The target is ModE, a DNA-binding transcriptional regulator from Comamonas; the sequence used may represent a single domain. The site is a helical surface with an adjoining strand and loop, which a 65-residue minibinder meets mainly through its second and third helices.

Target sequence: MSNTPSRSNLASPEVKLRMRVMAGDIIAIGPGKIELLETINETKSIAAAAKSLGMSYRRAWLLVDGVNHALNKPAVITSTGGSHGGGTELTETGHLVIALYRRIEQHALRACKADLDKLVALVHSS

Starting binder sequence: MSEIEKEVLKLVEEVKKEGENDPSAKYIAEHIKNRAKEIKDPEILELFLISVKNILEKILKELKQ

Computed backbone of the complex, before any changes:
Amino acid sequence: MSNTPSRSNLASPEVKLRMRVMAGDIIAIGPGKIELLETINETKSIAAAAKSLGMSYRRAWLLVDGVNHALNKPAVITSTGGSHGGGTELTETGHLVIALYRRIEQHALRACKADLDKLVALVHSS
Amino acid sequence: MSEIEKEVLKLVEEVKKEGENDPSAKYIAEHIKNRAKEIKDPEILELFLISVKNILEKILKELKQ
């Protein structure tokens, strides 16, 4: 018996895991910051990554600064006009952070699949 | 104080002056000043100062439009 008729408009349910590594109240690593790092790796530019993700350059810069500050070593560095007039690169630490995050995410989804399927089955689907 | 540090501090003050009515510009300028004081490793500080010069110059250009 359904007591919530307005839920008949829900899309098919799916699980999105959003892991966060916290340092006090600060999100040191989270899905938004990982997506930003991945996009910087593709574009080699914080400004281009911000545009691709639909956020302002100022916000993207603050997110990068926060990640670099929260880590033992910076994830993102900027050069001063080397071969291409300067550029933005992920460091070894930046690559490792992304790799670990995505691997943990996939392991968790696989390990918990049976319970996730049961949980999804409890959600209304149209 | 290094030449890049002097340049960045000058840009910080200019952004704060020109961005009197731009809260995010003021926040970023002050944040950069405070972060520069916290960084102890000279190599990391130099990398930071290079990266912030770019954002400060971009903000200043926007403020002077």

The site presents aromatic and aliphatic side chains (Tyr57, Trp61, Leu62) alongside charged and polar ones (Arg58, Asp65, His69), and extends to the stretch from Pro74 to Thr80. All structures and binding outcomes here are computed, not measured. Each trial makes one or two replacements in the working design, the best binder up to that point.

## Trial 1

Binder arginine 35 changes to tyrosine. From helix 2, the arginine forms a salt bridge with target Asp65 and both hydrogen-bonds to and rests against target His69. After the replacement, the binder is predicted to hold the target far more loosely than the starting design, which is retained. The variant cannot be placed reliably; a rigid, neutral ring probably substitutes poorly for a flexible cation beside Asp65.

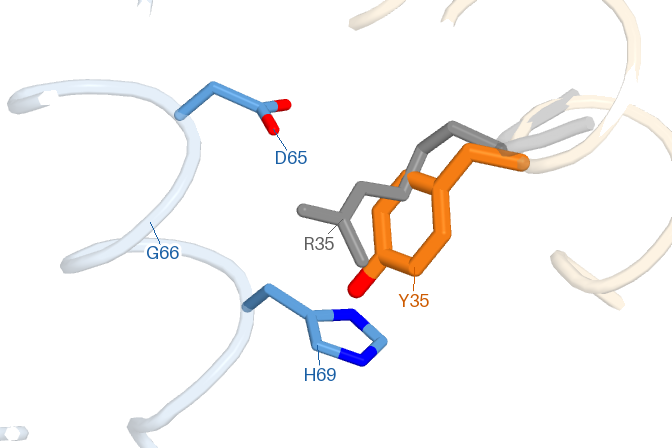
Arginine 35 (gray) to tyrosine (orange), overlaid on the earlier pose, with target Asp65, Gly66 and His69 in blue. Each close-up shows one of several predicted models, with close polar atoms joined by dashes; a bond that most other predictions lack is treated as absent in the text.

## Trial 2

Binder isoleucine 55, which lies on helix 3 against target Tyr57 and Trp61, changes to leucine. The modelled grip tightens greatly, and the variant becomes the working design. Leu55 touches the same two rings, while binder Ser51 gains hydrogen bonds to Trp61 and binder His31 and Ile32 lose contact with it. Moving the side-chain branch outward may let the helix settle better against the tryptophan.

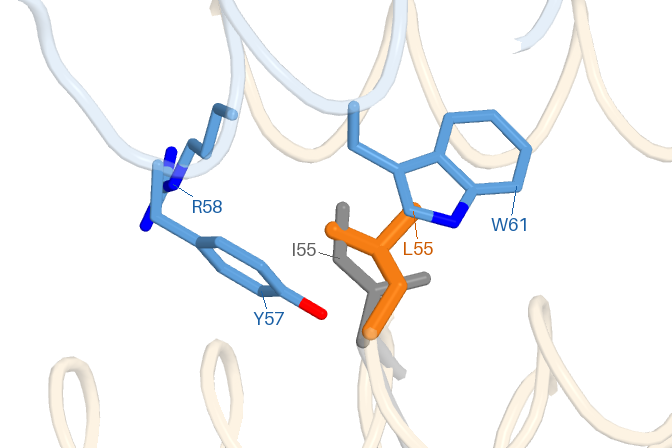
Isoleucine 55 to leucine, with target Tyr57, Arg58 and Trp61.

## Trial 3

Binder phenylalanine 48, another helix 3 partner of target Trp61, changes to leucine. Relative to the working design, this greatly weakens the predicted association and is not kept. Leu48 still meets Trp61, but binder Glu38 no longer rests against target His69. The smaller side chain probably covers the tryptophan less well than an aromatic ring does.

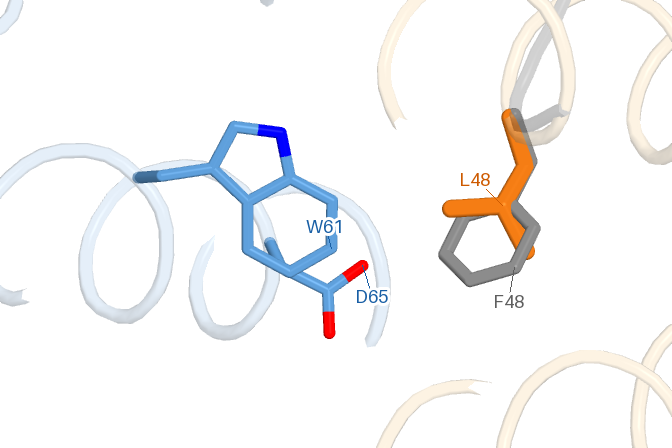
Phenylalanine 48 to leucine, with target Trp61 and Asp65.

## Trial 4

Two binder replacements come together: glutamate 38 to lysine and valine 52 to asparagine. Glu38 on helix 2 touches and hydrogen-bonds to target His69, while Val52 on helix 3 contacts target Trp61. The net prediction is much poorer binding, and both are discarded. No dependable complex emerges. Either the charge reversal or a polar amide beside the tryptophan could be responsible.

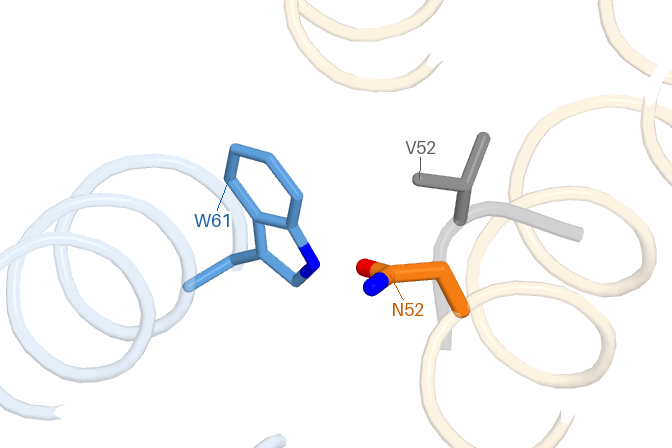
Valine 52 to asparagine, with target Trp61.

## Trial 5

Binder leucine 47, which grazes target Ile77 and Thr78 from helix 3, changes to isoleucine. Binding is expected to diminish, so leucine stays. Ile47 sits more fully against Ile77, and the contacts therefore do not explain the decline.

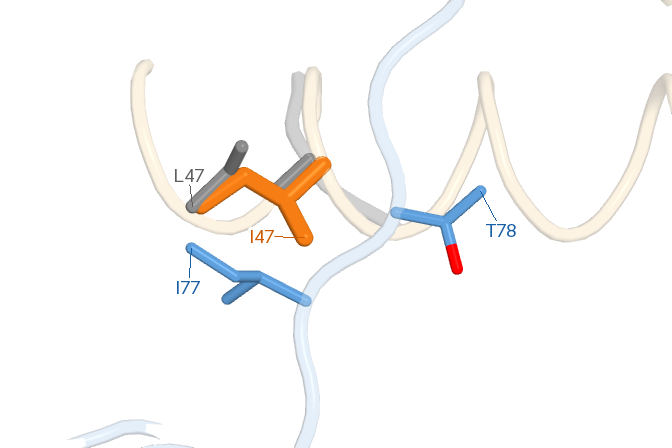
Leucine 47 to isoleucine, with target Ile77 and Thr78.

## Trial 6

On binder helix 2, serine 24 changes to threonine and arginine 35 to histidine. The serine touches and hydrogen-bonds to target Arg58; the arginine engages target Asp65 and His69. The variant is predicted to hold on far more loosely than the working design and is dropped. Its placement is uncertain. Short, mostly neutral histidine is unlikely to preserve the Asp65 salt bridge, although the threonine may also contribute.

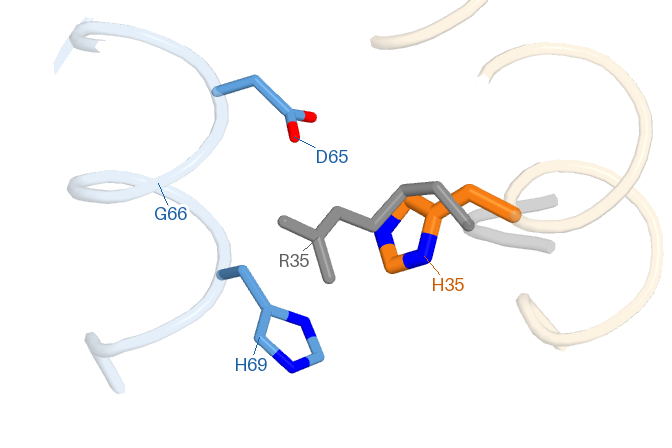
Arginine 35 to histidine, overlaid on the earlier pose, with target Asp65, Gly66 and His69.

## Trial 7

Binder tyrosine 27 changes to valine and isoleucine 59 to glutamate. Tyr27 on helix 2 lies against target Leu62, and Ile59 on helix 3 against target Arg58. The computed grip loosens sharply, and neither replacement is kept. Val27 makes no lasting target contact. Glu59 forms a salt bridge with Arg58, but binder Asp22 and Glu62 lose theirs. The new acid may compete for an already paired arginine while both positions give up nonpolar contact.

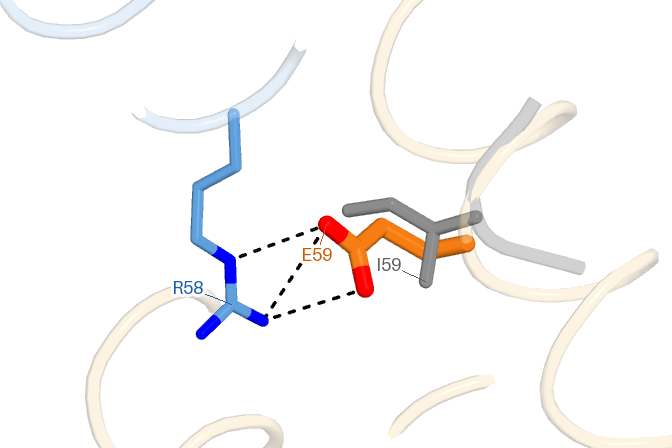
Isoleucine 59 to glutamate, with target Arg58.

## Trial 8

Binder leucine 63, near the end of helix 3 and without a persistent target contact, changes to proline. This greatly weakens the predicted association, and the working design stands. Pro63 also has no regular partner on the target. Because proline lacks the backbone hydrogen that helices use for bonding, it may distort the turn carrying binder Ile59 and Glu62.

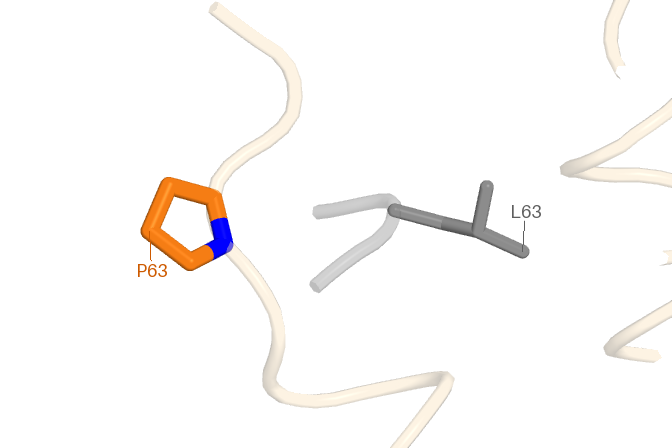
Leucine 63 to proline, with the old binder overlaid on the new pose and no target residue near enough to draw.

## Trial 9

On binder helix 3, isoleucine 44 changes to valine and lysine 58 to tyrosine. The original residues contact target Pro74 and Tyr57, respectively. The result is improved predicted binding, and both replacements enter the working design. Val44 only brushes Pro74, while Tyr58 lies against Tyr57. Binder Ile32 regains contact with target Trp61, and binder Glu38 loses its packing against target His69. Pairing two aromatic rings plausibly helps, but neither replacement is tested alone.

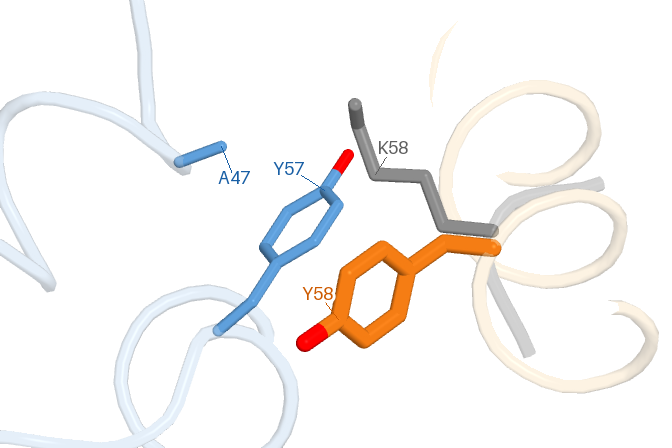
Lysine 58 to tyrosine, with target Ala47 and Tyr57.

## Trial 10

Binder asparagine 54, on helix 3 and in marginal contact with target Tyr57 and Thr78, changes to glutamine. Expected binding is essentially unaltered, and asparagine remains. The longer amide also reaches target Ser79, but all its contacts are light, which may explain the lack of effect.

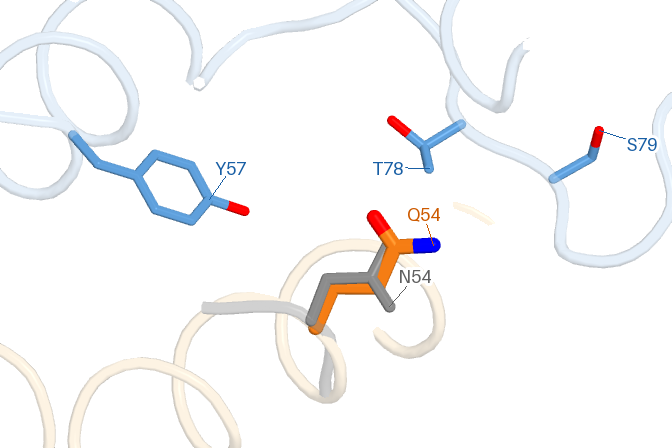
Asparagine 54 to glutamine, with target Tyr57, Thr78 and Ser79.

## Trial 11

Binder isoleucine 50, which spans target Thr78, Ser79 and Thr80 from helix 3, changes to methionine. The binder is predicted to hold on more loosely than the working design, so isoleucine is retained. Met50 keeps only the Thr80 contact, suggesting that a compact, branched side chain fits this stretch better than a long, flexible one.

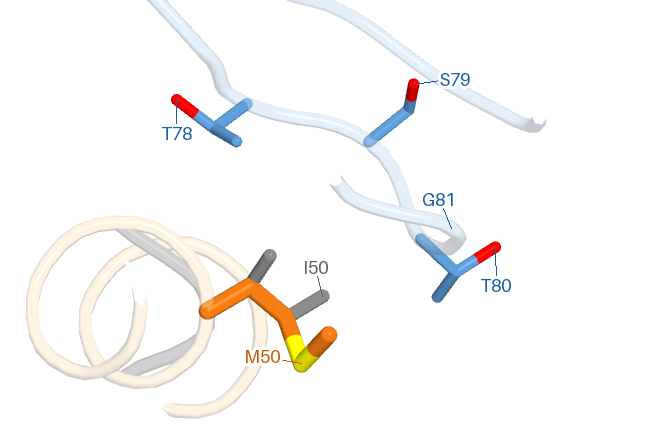
Isoleucine 50 to methionine, with target Thr78, Ser79, Thr80 and Gly81.

## Trial 12

Binder valine 52, against target Trp61, changes to alanine. The modelled grip tightens, and this variant becomes the working design. Ala52 maintains the Trp61 contact. Its methyl group may accommodate the large ring more easily, and alanine's stronger preference for helices may steady helix 3.

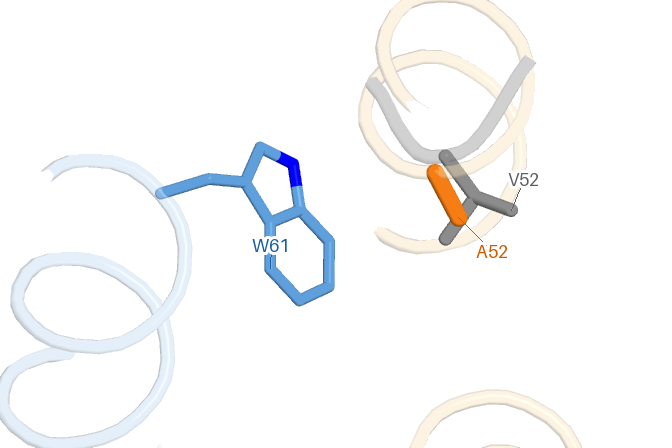
Valine 52 to alanine, with target Trp61.

## Trial 13

Binder glutamate 62, which forms a salt bridge with target Arg58 from the end of helix 3, changes to serine. The predicted association is about the same, and the working design keeps glutamate. Ser62 only grazes Arg58. This salt bridge appears dispensable, perhaps because binder Asp22 also pairs with the arginine.

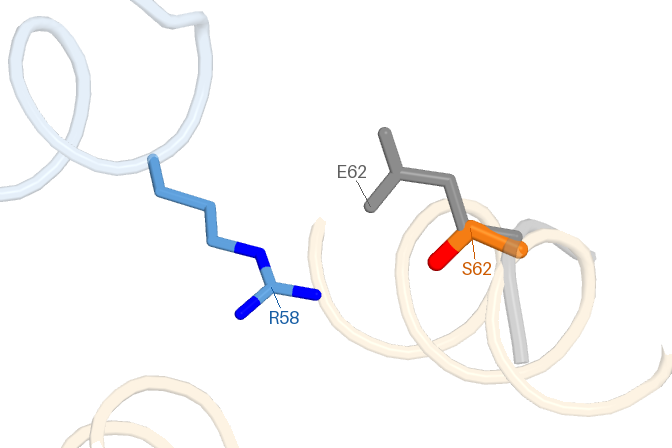
Glutamate 62 to serine, with target Arg58.

## Trial 14

Binder leucine 47, now resting against target Ile77, changes to valine. On balance, computed binding is unaffected, and the replacement is not adopted. Val47 keeps the Ile77 contact, while binder Ala52 loses contact with target Trp61. Valine branches next to the backbone as isoleucine does, so that feature alone is unlikely to explain trial 5, although the working design has since changed.

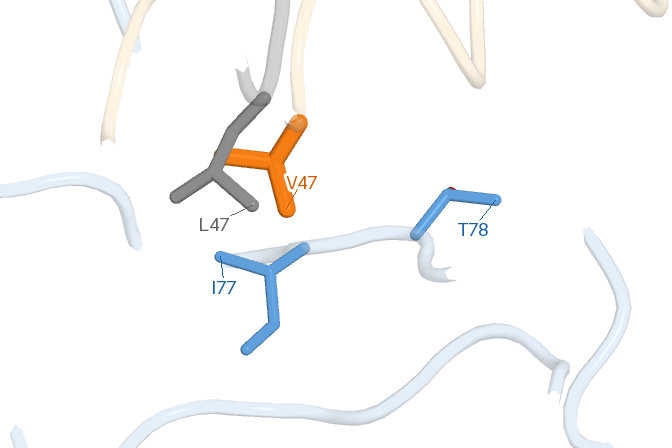
Leucine 47 to valine, with target Ile77 and Thr78.

## Trial 15

Binder arginine 35 changes to alanine and asparagine 54 to methionine. Arg35 bonds with target Asp65 and His69, whereas Asn54 lightly touches target Tyr57 and Thr78. Binding is expected to be greatly diminished, and the pair is discarded. The variant has no reliable bound position. Loss of the arginine is the likelier cause, given trial 1, but a contribution from methionine cannot be excluded.

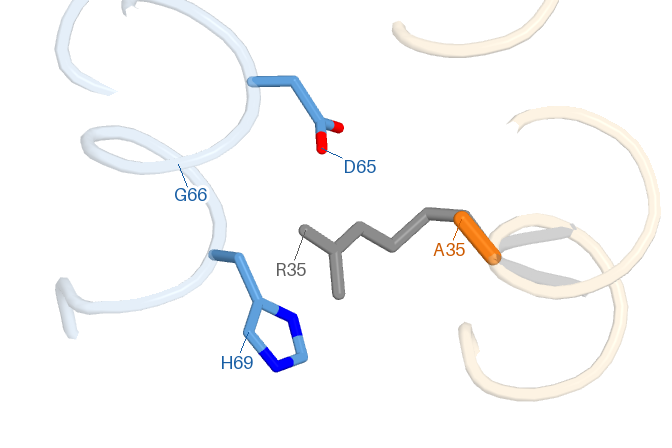
Arginine 35 to alanine, overlaid on the earlier pose, with target Asp65, Gly66 and His69.

## Trial 16

Binder phenylalanine 48, still against target Trp61, changes to lysine. The variant is predicted to hold the target far more loosely than the working design, which is retained. Its contacts cannot be assigned with confidence. As with leucine here, losing the ring probably matters, and lysine also brings a charge into a nonpolar contact.

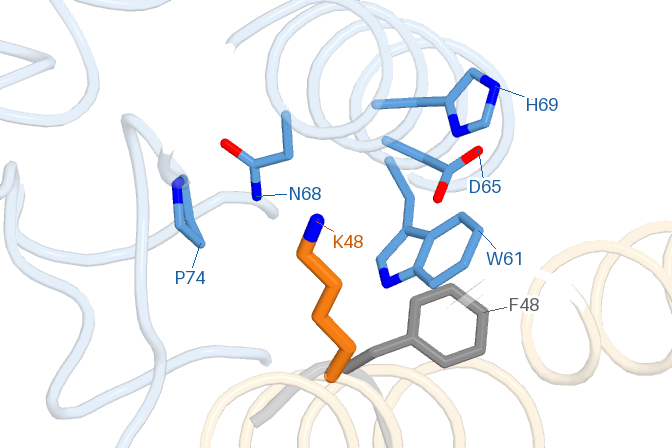
Phenylalanine 48 to lysine, overlaid on the earlier pose, with target Trp61, Asp65, Asn68, His69 and Pro74.

## Final design and site preferences

The best design is that of trial 12, combining isoleucine 44 to valine, valine 52 to alanine, isoleucine 55 to leucine and lysine 58 to tyrosine. Its interface is confidently modelled, and its predicted binding is far better than that of the starting design.

Final binder sequence: MSEIEKEVLKLVEEVKKEGENDPSAKYIAEHIKNRAKEIKDPEVLELFLISAKNLLEYILKELKQ

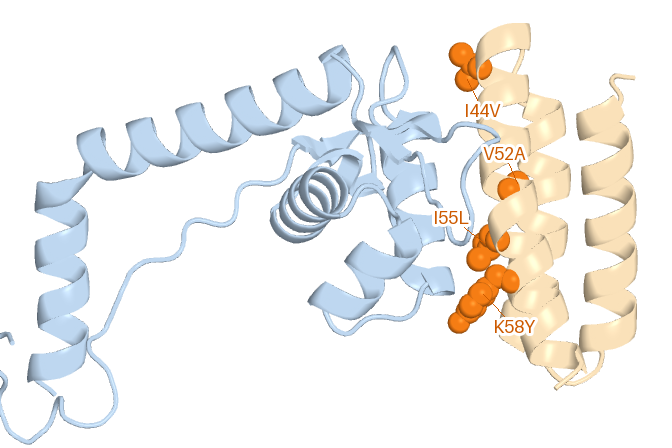
The final complex, with the target in pale blue, the binder in pale orange and side chains that differ from the start as orange spheres.

The predictions favor a closely fitted, largely nonpolar surface around target Trp61 and Tyr57. On the binder, this means an aromatic ring at 48, a small alanine at 52 and leucine at 55, with Ser51 hydrogen-bonding to Trp61. Tyr58 and Val44 are favored as a pair. Flanking this core, binder position 35 calls for arginine to engage target Asp65 and His69, and position 50 prefers branched isoleucine to methionine along target Thr78 to Thr80. Binder Tyr27 and Ile59, tested only together, are best left against target Leu62 and Arg58.

The modelled binder tolerates glutamine at 54, serine at 62 and valine at 47, although isoleucine at 47 is disfavored. The predictions argue most strongly against replacing Arg35 or Phe48 and against proline at 63 in helix 3. Less certainly, because the evidence comes from paired replacements, they also discourage a polar side chain at 52 and an additional acid at 59.